Scientist: A tyrosine in one of the target's loops sits amid several side chains of our nanobody's CDR3. The target is phosphoribosylglycinamide formyltransferase from Gammaproteobacteria, an enzyme of purine synthesis.

Its sequence is: MKISFLASHGGSSARAIIDAIRTDKLDAEIGVLITNNRDSNILQWCLDNDIEVHHISAKTHRGEDNADEAIQTVLRDANTDLVVCSGYMKKIGPATLRVYPYKILNIHPALLPKFGGIGMYGDHVHRAVLDAGEKESGATVHYVTDNIDEGPIIKQQIIAVDVDDTIESLRNKVQSCEAELYLSALQDILKDE

The starting nanobody is: DVQLVESGGGLVQAGGSLGLSCAASGTTIGRAFLGWYRQAPGKQREMVATSNRDGNLYYADSAKGRFTISRDNAKNTVYLQMNSLKPEDTAVYYCNYLRIRKGLKIADYWGQGTQVTVSS

Predicted starting complex, target first:
């Protein structure tokens, strides 16, 4: 099974998964990484670590529809079986979704279905959790569908929210479990053949 | 052919209880993702409760503590027990079966829906 990646910034989960593949902790092959940001840390990391990387955005391809077609084409040309989103800040378009139905994964830093949807990314999620007075947060690995953050849930990890947590402390708690949760979800998918 | 047949819908007073069932035929529910979704008039369909392939259960916040999803693999049936019903629970409730296996066609089936109406 060949895994390709989408990331907008640091791609911390993508890096951990690639490292797990290269150290034989995950029985998969590395495809390509696609980023929408030319100056992203993940792009430079891919160059430094011999990962085939593509910069595709609405700007590089003269519109969202063209970028979507380019993403789909690159993924197919790489013989991609599964797509892993790692901090990818763009909606997956219909051309890519049509080719990869239930083959695109995402990790969201909340206990979906709560705190998902438009505008719920990064520290916005943690701020919303704290403002709501929630006693629990966590991370969710799910399939990507045409409804943002509403695909079937594969795995969740619950994290306690303490009364004195800040956005930063909650972010760090949630981030600390994300890579292992994603790897565990991928291991379950690979076993279910 | 795969069929999902929901039953148990109806009219109930607020604070009451209702049990929904969804009988599957033409497939087994074994390692499928199973779920209950609902759609109120003028709203998009939303998740109520789901069971992943390993039997882990997930609930919408509006359902947590009041609703229970369960499955009986021997009867090939998935259930939704709804307690402490509120008027805002009024919707058409749909059963979903989703089976994803490497190298096989994705099996994504929906029931026809059952109306739940909660009167105040």
């Amino acid at each position: 099974m060949k895994i390709s990646f989408l990331a907008s910034h640091g791609g911390s989960s993508a890096r951990a998964i690639i490292d797990a593949i290269r150290t034989d902790k995950l029985d998969a092959e590395i495809g390509v990484l696609i980023t929408n940001n030319r100056d992203s840390n993940i792009l430079q990391w891919c160059l430094d670590n011999d990962i085939e990387v593509h910069h595709i955005s609405a700007k590089t391809h003269r519109g969202e529809d063209n970028a979507d077609e380019a993403i789909q084409t690159v993924l197919r040309d790489a013989n991609t079986d599964l797509v892993v989103c790692s901090g990818y800040m763009k909606k997956i378009g219909p051309a890519t979704l049509r080719v990869y139905p239930y083959k695109i994964l995402n990790i969201h830093p909340a206990l979906l279905p709560k705190f998902g949807g438009i505008g719920m990314y990064g520290d916005h999620v943690h701020r919303a959790v704290l403002d709501a007075g929630e006693k629990e947060s966590g991370a969710t690995v799910h399939y990507v569908t045409d409804n943002i953050d509403e695909g079937p849930i594969i795995k969740q990890q619950i994290i306690a929210v303490d009364v004195d947590d800040t956005i930063e402390s909650l972010r760090n708690k949630v981030q600390s479990c994300e890579a292992e949760l994603y790897l565990s979800a991928l291991q379950d998918i690979l076993k279910d053949e | 052919d795969v069929q999902l047949v929901e039953s148990g819908g109806g009219l109930v007073q607020a604070g009451g209880s209702l049990g929904l069932s969804c009988a599957a035929s033409g497939t087994t529910i074994g390692r499928a993702f199973l779920g209950w979704y609902r759609q109120a008039p003028g709203k998009q369909r939303e998740m109520v409760a789901t069971s992943n392939r390993d039997g882990n259960l997930y609930y919408a916040d509006s359902a947590k503590g009041r609703f229970t999803i369960s499955r009986d693999n021997a009867k090939n049936t998935v259930y939704l027990q709804m307690n402490s019903l509120k008027p805002e629970d009024t919707a058409v409730y749909y059963c979903n079966y989703l089976r994803i296996r490497k190298g096989l066609k994705i099996a994504d089936y929906w029931g026809q829906g059952t109306q739940v109406t909660v009167s105040s």

Colleague: That tyrosine is the target's Y102, counting sequentially along each chain rather than by an antibody scheme. The site also includes strand residues Y143 and I154, and helical D188. All structures and outcomes here are computed predictions, with nothing measured. We compare each mutant with the baseline, the best design so far.

Scientist: Take I to T at position 100 and K to R at 102, in CDR3. The binder's I100 rests against the target's Y102 and Y143, and its K102 against M1 and E193.

Colleague: The mutant ranks worse, and the pose shifts. T100 only grazes the target's Y143 and D192, while R102 makes backbone hydrogen bonds with D192. Polar threonine may suit the tyrosines poorly, though either mutation could be responsible.

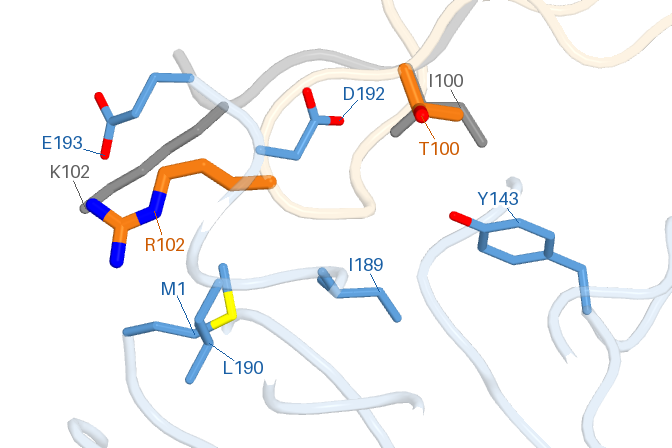
I to T at 100 and K to R at 102 near target Y143, D192 and E193, with the old binder overlaid on the new pose; old side chains are gray, new ones orange and target residues blue. Dashes in these pictures mark polar contacts in a single prediction; only those that persist from model to model count as bonds in the text.

Scientist: What about N to Y at position 52, I to L at 100 and D to G at 108? Besides I100's tyrosine contacts, N52 hydrogen-bonds to the target's I154 backbone, and D108 to its Y102.

Colleague: That is a large predicted loss, with no reliable pose. Disturbing hydrogen bonds and packing together may be too much, but the causes can't be separated.

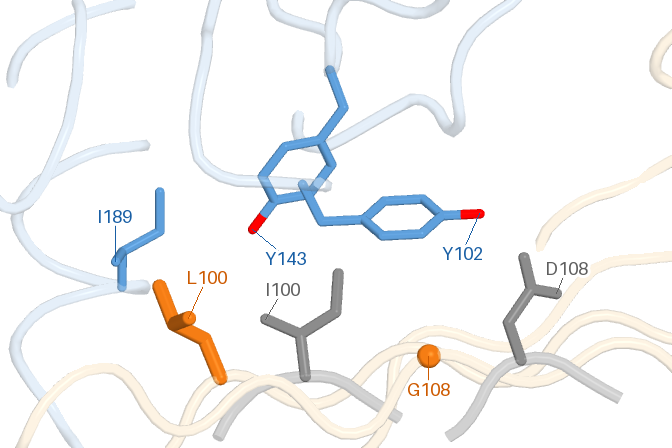
I to L at 100 and D to G at 108, with target Y102, Y143 and I189.

Scientist: And R to W at position 99 alone? The binder's R99 forms a salt bridge with the target's D192.

Colleague: It ranks about level, so the baseline stays. W99 finds no lasting contact. The bridge seems dispensable, perhaps because the binder's R31 and R53 also pair with D192.

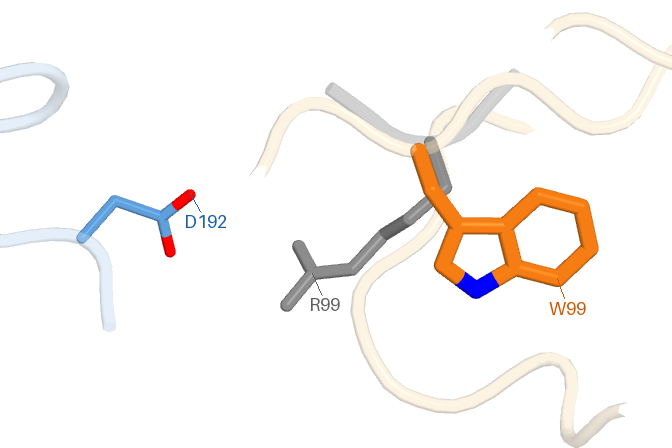
R to W at 99, with target D192.

Scientist: How about I to V at position 106, where isoleucine lies against the target's P101 and Y102?

Colleague: The prediction is essentially unchanged, and we keep isoleucine. V106 still meets Y102, and the binder's R99 gains a salt bridge to E193. A smaller hydrophobic group apparently suffices, even without reaching P101.

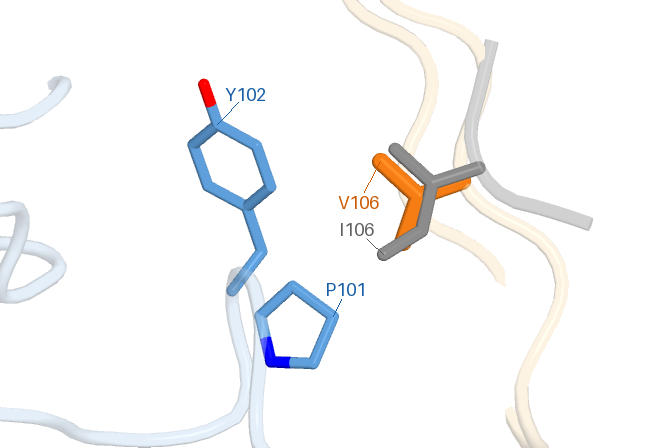
I to V at 106, with target P101 and Y102.

Scientist: Consider R to G at position 101, G to N at 103 and D to E at 108. R101 brushes the target's E193, G103 has no steady partner, and D108 hydrogen-bonds to Y102.

Colleague: This mutant comes out ahead in the prediction and becomes the baseline. E108 keeps the hydrogen bond and also leans on Y102. G101 makes no stable contact, N103 skims E193, and the binder's L104 now meets the target's M1, D81 and K103. Glutamate's extra reach or a reshaped loop could explain the gain.

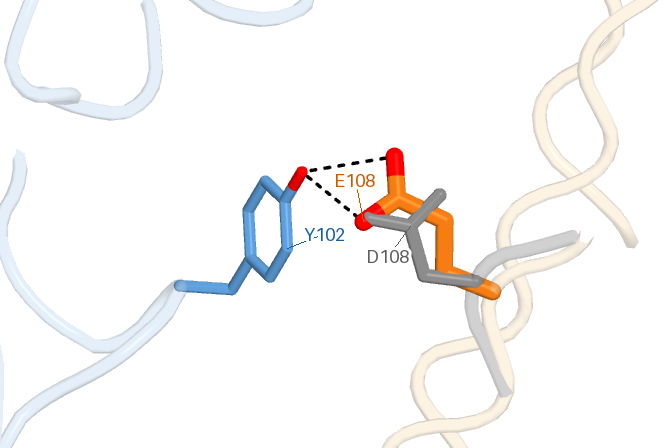
D to E at 108, with target Y102.

Scientist: In CDR2, what does Y to S at position 58 do? That ring lies against the target's I153 and Q156.

Colleague: By the model, it is far less likely to bind. S58 hardly reaches either residue, and the binder's D61 loses its salt bridge to K114. As the only mutation, it suggests that this surface needs a large side chain to cover it.

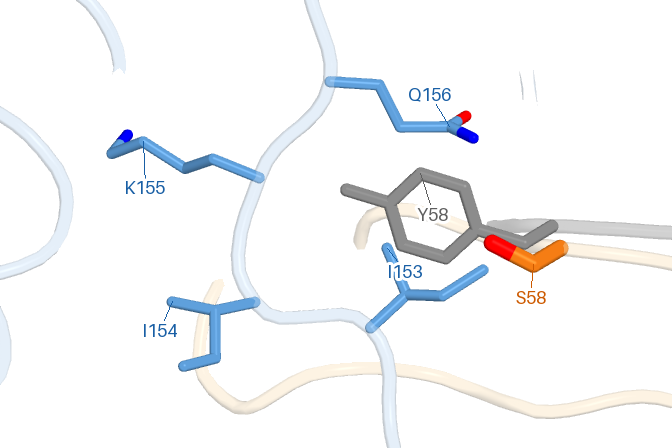
Y to S at 58, with target I153 through Q156.

Scientist: Suppose we combine N to S at position 52, Y to L at 58 and L to I at 98. N52 bonds to the target's I154 backbone, Y58 covers I153 and Q156, and L98 touches Y102 and P152.

Colleague: It ranks far worse, and no dependable pose emerges. Serine may be too short for the hydrogen bond, or leucine a poor replacement for a flat ring. The altered branching at 98 could also matter.

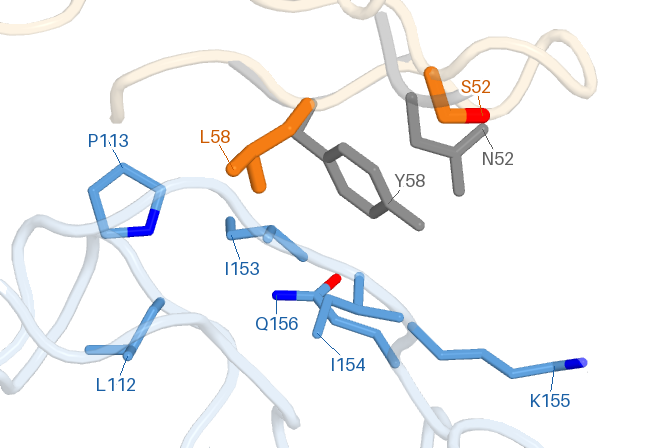
Y to L at 58 and N to S at 52, overlaid on the earlier design's pose, with target P113 and I153 through Q156.

Scientist: In CDR1, how does F to T at position 33 fare? F33 sits against the target's Y143 and P152.

Colleague: It is inferior by the score. T33 holds no steady contact, although the binder's N52 gains a hydrogen bond to the I153 backbone. Tyrosine and proline offer surfaces that suit an aromatic ring, and threonine is probably too small to reach them.

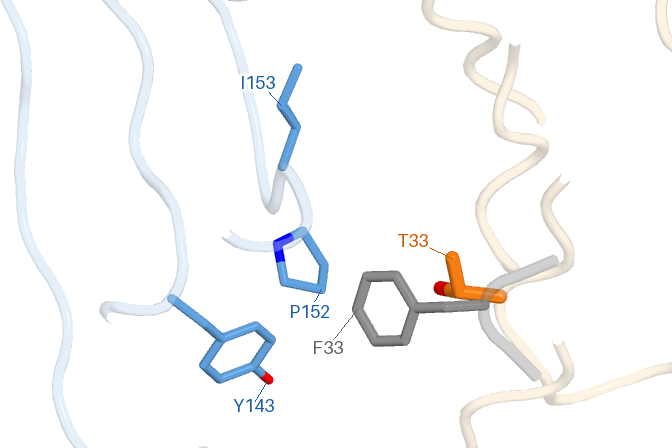
F to T at 33, with target Y143, P152 and I153.

Scientist: Now R to S at position 53 with E to I at 108. R53 lies against the target's D192 and forms a salt bridge with it, while E108 touches and hydrogen-bonds to Y102.

Colleague: The mutant falls far behind in the prediction. S53 scarcely meets D192, and I108 touches Y102 but cannot hydrogen-bond through its side chain. The binder's I100 also loses Y102. The missing polar interactions are plausible causes, in unknown proportion.

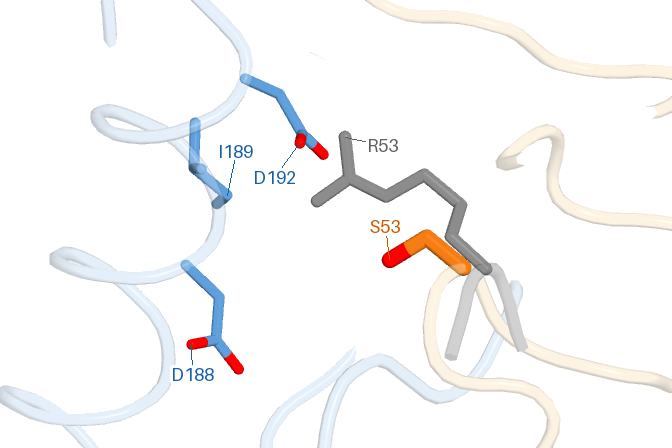
R to S at 53, with target D188, I189 and D192.

Scientist: What of R to I at position 31, D to G at 54 and I to L at 106? R31 pairs with the target's D192, D54 sits near the similarly charged D188, and I106 meets P101 and Y102.

Colleague: That is a predicted loss. L106 keeps those partners, but I31 and G54 have none, and the binder's L104 leaves M1, D81 and K103. Any relief from charge repulsion seems outweighed by the lost contacts.

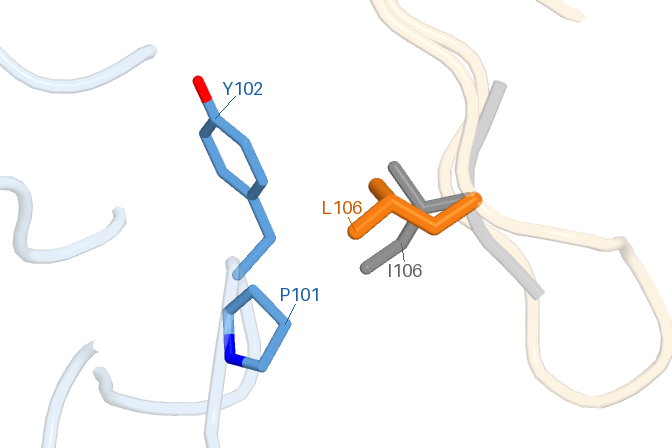
I to L at 106, with target P101 and Y102.

Scientist: And N to D at position 56 with Y to F at 58? N56 has no regular partner, and Y58 covers the target's I153 and Q156.

Colleague: This one is more likely to bind, by the model, so both mutations enter the baseline. F58 retains that packing, suggesting the hydroxyl is unnecessary. D56 makes no steady contact, but the binder's D54 gains a salt bridge to K155. Added negative charge near that lysine may help, though neither mutation is isolated.

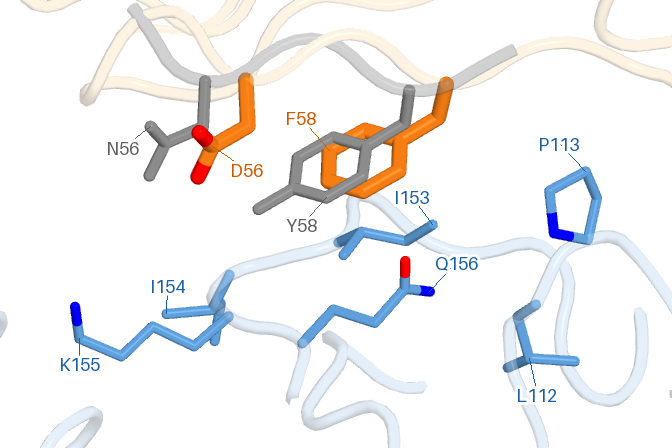
Y to F at 58 and N to D at 56, with target P113 and I153 through Q156.

Scientist: Take R to E at position 53, Y to F at 59 and I to V at 100. R53 pairs with the target's D192, Y59 grazes P113, and I100 spans Y102 and Y143.

Colleague: It ranks worse. E53 has no stable contact, the binder's R31 loses its bridge to D192 too, and V100 keeps only Y143. F59 still grazes P113. Reversing the charge beside an aspartate and shortening the hydrophobic side chain could each contribute.

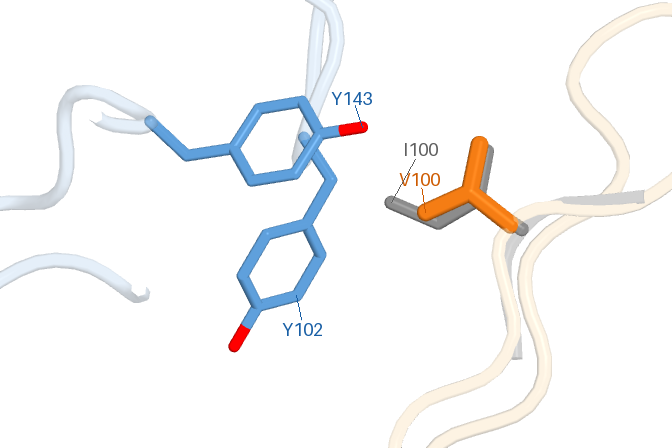
I to V at 100, with target Y102 and Y143.

Scientist: What about A to Y at position 107, where alanine makes no steady contact with the target?

Colleague: It is superior by the score and becomes the baseline. Yet Y107 has no steady contact either, and the binder's R31 loses its bridge to D192, while D61 and K102 lose packing. The contacts don't explain this gain; an effect on CDR3's shape is only a guess.

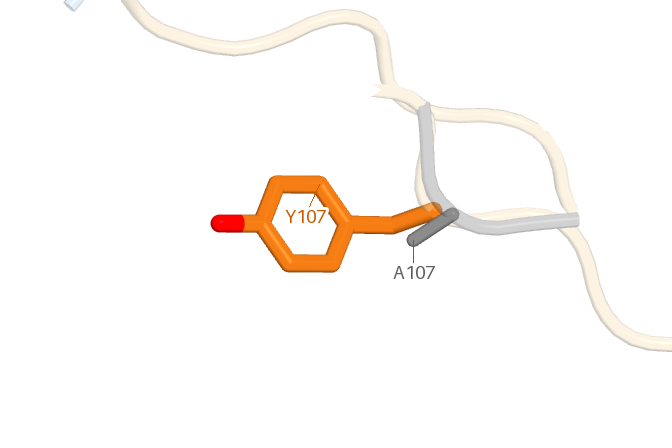
A to Y at 107, with no target residue near enough to draw.

Scientist: Consider D to A at position 54, F to Y at 58 and K to R at 102. D54 pairs with the target's K155 near D188, F58 covers I153 and Q156, and the binder's K102 skims D192 and E193.

Colleague: That comes out behind in the prediction. A54 loses the salt bridge, Y58 keeps the same partners, and R102 rests against E193. The binder's D61 regains its bridge to K114, but F33 leaves P152. Losing the K155 pairing is a reasonable suspect, though unproven.

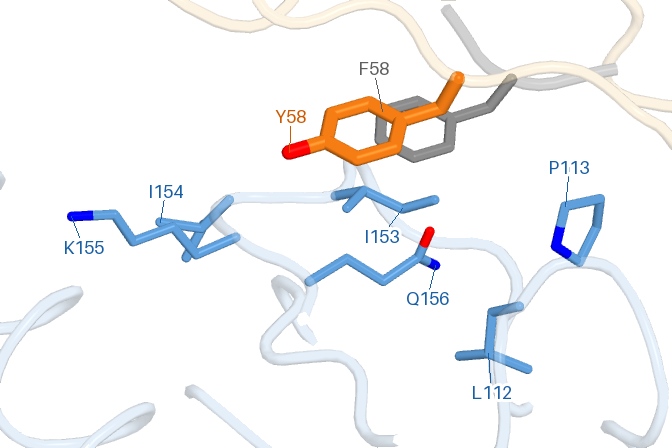
F to Y at 58, with target P113 and I153 through Q156.

Scientist: How about F to Y at position 33 and R to K at 99? F33 touches the target's Y143, P152 and I154, while R99 now has no lasting partner.

Colleague: It is roughly a tie by the score, so the baseline holds. Y33 keeps only Y143, and K99 remains unengaged. Given the threonine result, a ring against Y143 may be what counts at 33.

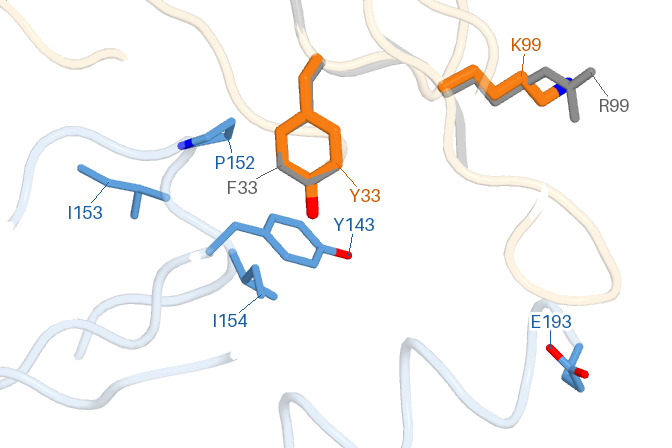
F to Y at 33 and R to K at 99, with target Y143, P152, I154 and E193.

Scientist: And I to G at position 100 by itself? I100 still lies against the target's Y102 and Y143.

Colleague: By the model, that is less likely to bind. G100 merely brushes D192. The binder's L98 picks up Y143, but F33 loses P152 and I106 loses P101. Isoleucine probably fills space between the tyrosines and steadies the neighboring packing.

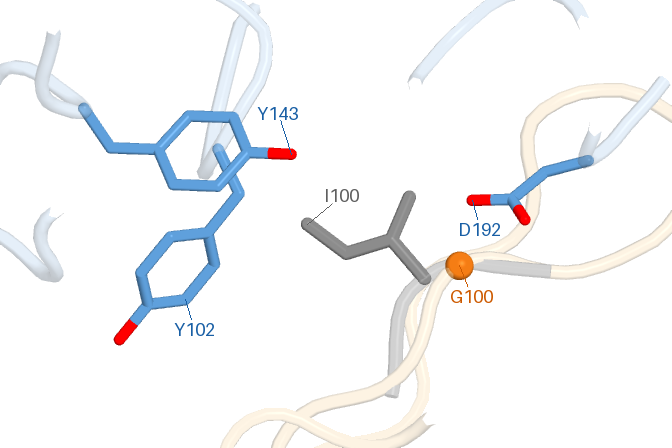
I to G at 100, with target Y102, Y143 and D192.

Scientist: What about N to Q at position 52, F to L at 58 and I to F at 100? N52 bonds to the target's I154 backbone, F58 covers I153 and Q156, and I100 meets Y102 and Y143.

Colleague: It is far inferior by the score, without a trustworthy pose. Glutamine may overshoot, leucine may cover too little, or phenylalanine may crowd the tyrosines. Every mutant altering N52 lacks a reliable pose, but each has other mutations too.

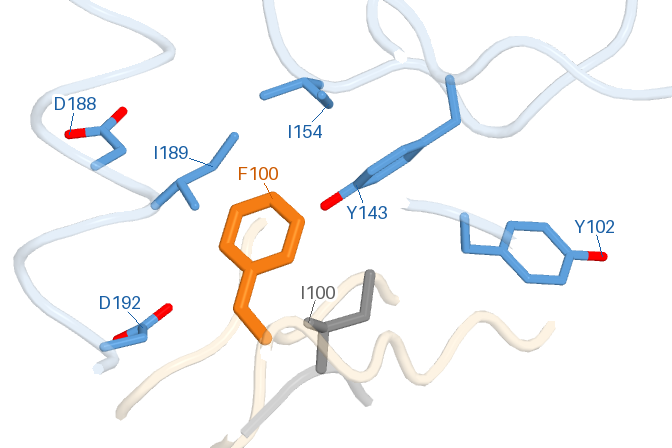
I to F at 100, with target Y102, Y143, I154 and D192.

Scientist: Which design is best overall?

Colleague: The baseline carrying N to D at position 56, Y to F at 58, R to G at 101, G to N at 103, A to Y at 107 and D to E at 108. It ranks far better than the start, with a confidently predicted interface.

Its sequence is: DVQLVESGGGLVQAGGSLGLSCAASGTTIGRAFLGWYRQAPGKQREMVATSNRDGDLFYADSAKGRFTISRDNAKNTVYLQMNSLKPEDTAVYYCNYLRIGKNLKIYEYWGQGTQVTVSS

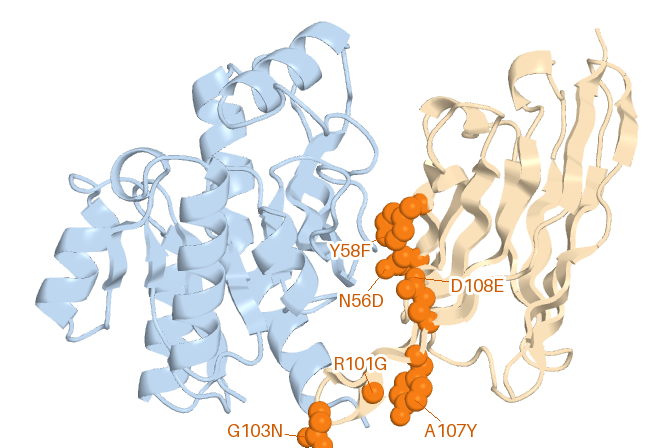
The whole final complex, with the target pale blue, the binder pale orange and side chains differing from the start as orange spheres.

Scientist: So what does this target want from a binder?

Colleague: The predictions favor hydrophobic cover around its Y102, Y143 and P152: an aromatic ring at binder position 33, isoleucine at 100, and aliphatic side chains at 98 and 106. They also favor a ring at 58 against I153 and Q156, with L104 lying by M1, D81 and K103.

The favored polar contacts, supported only by combined mutations, are the binder's N52 to the I154 backbone, R53 to D192, D54 to K155 and E108 to Y102. Position 99 looks tolerant, and tyrosine at 107 is favored for unclear reasons. The predictions argue against small side chains at 33, 58 or 100 and, less certainly, against replacing N52 or removing the charges at 53, 54 and 108.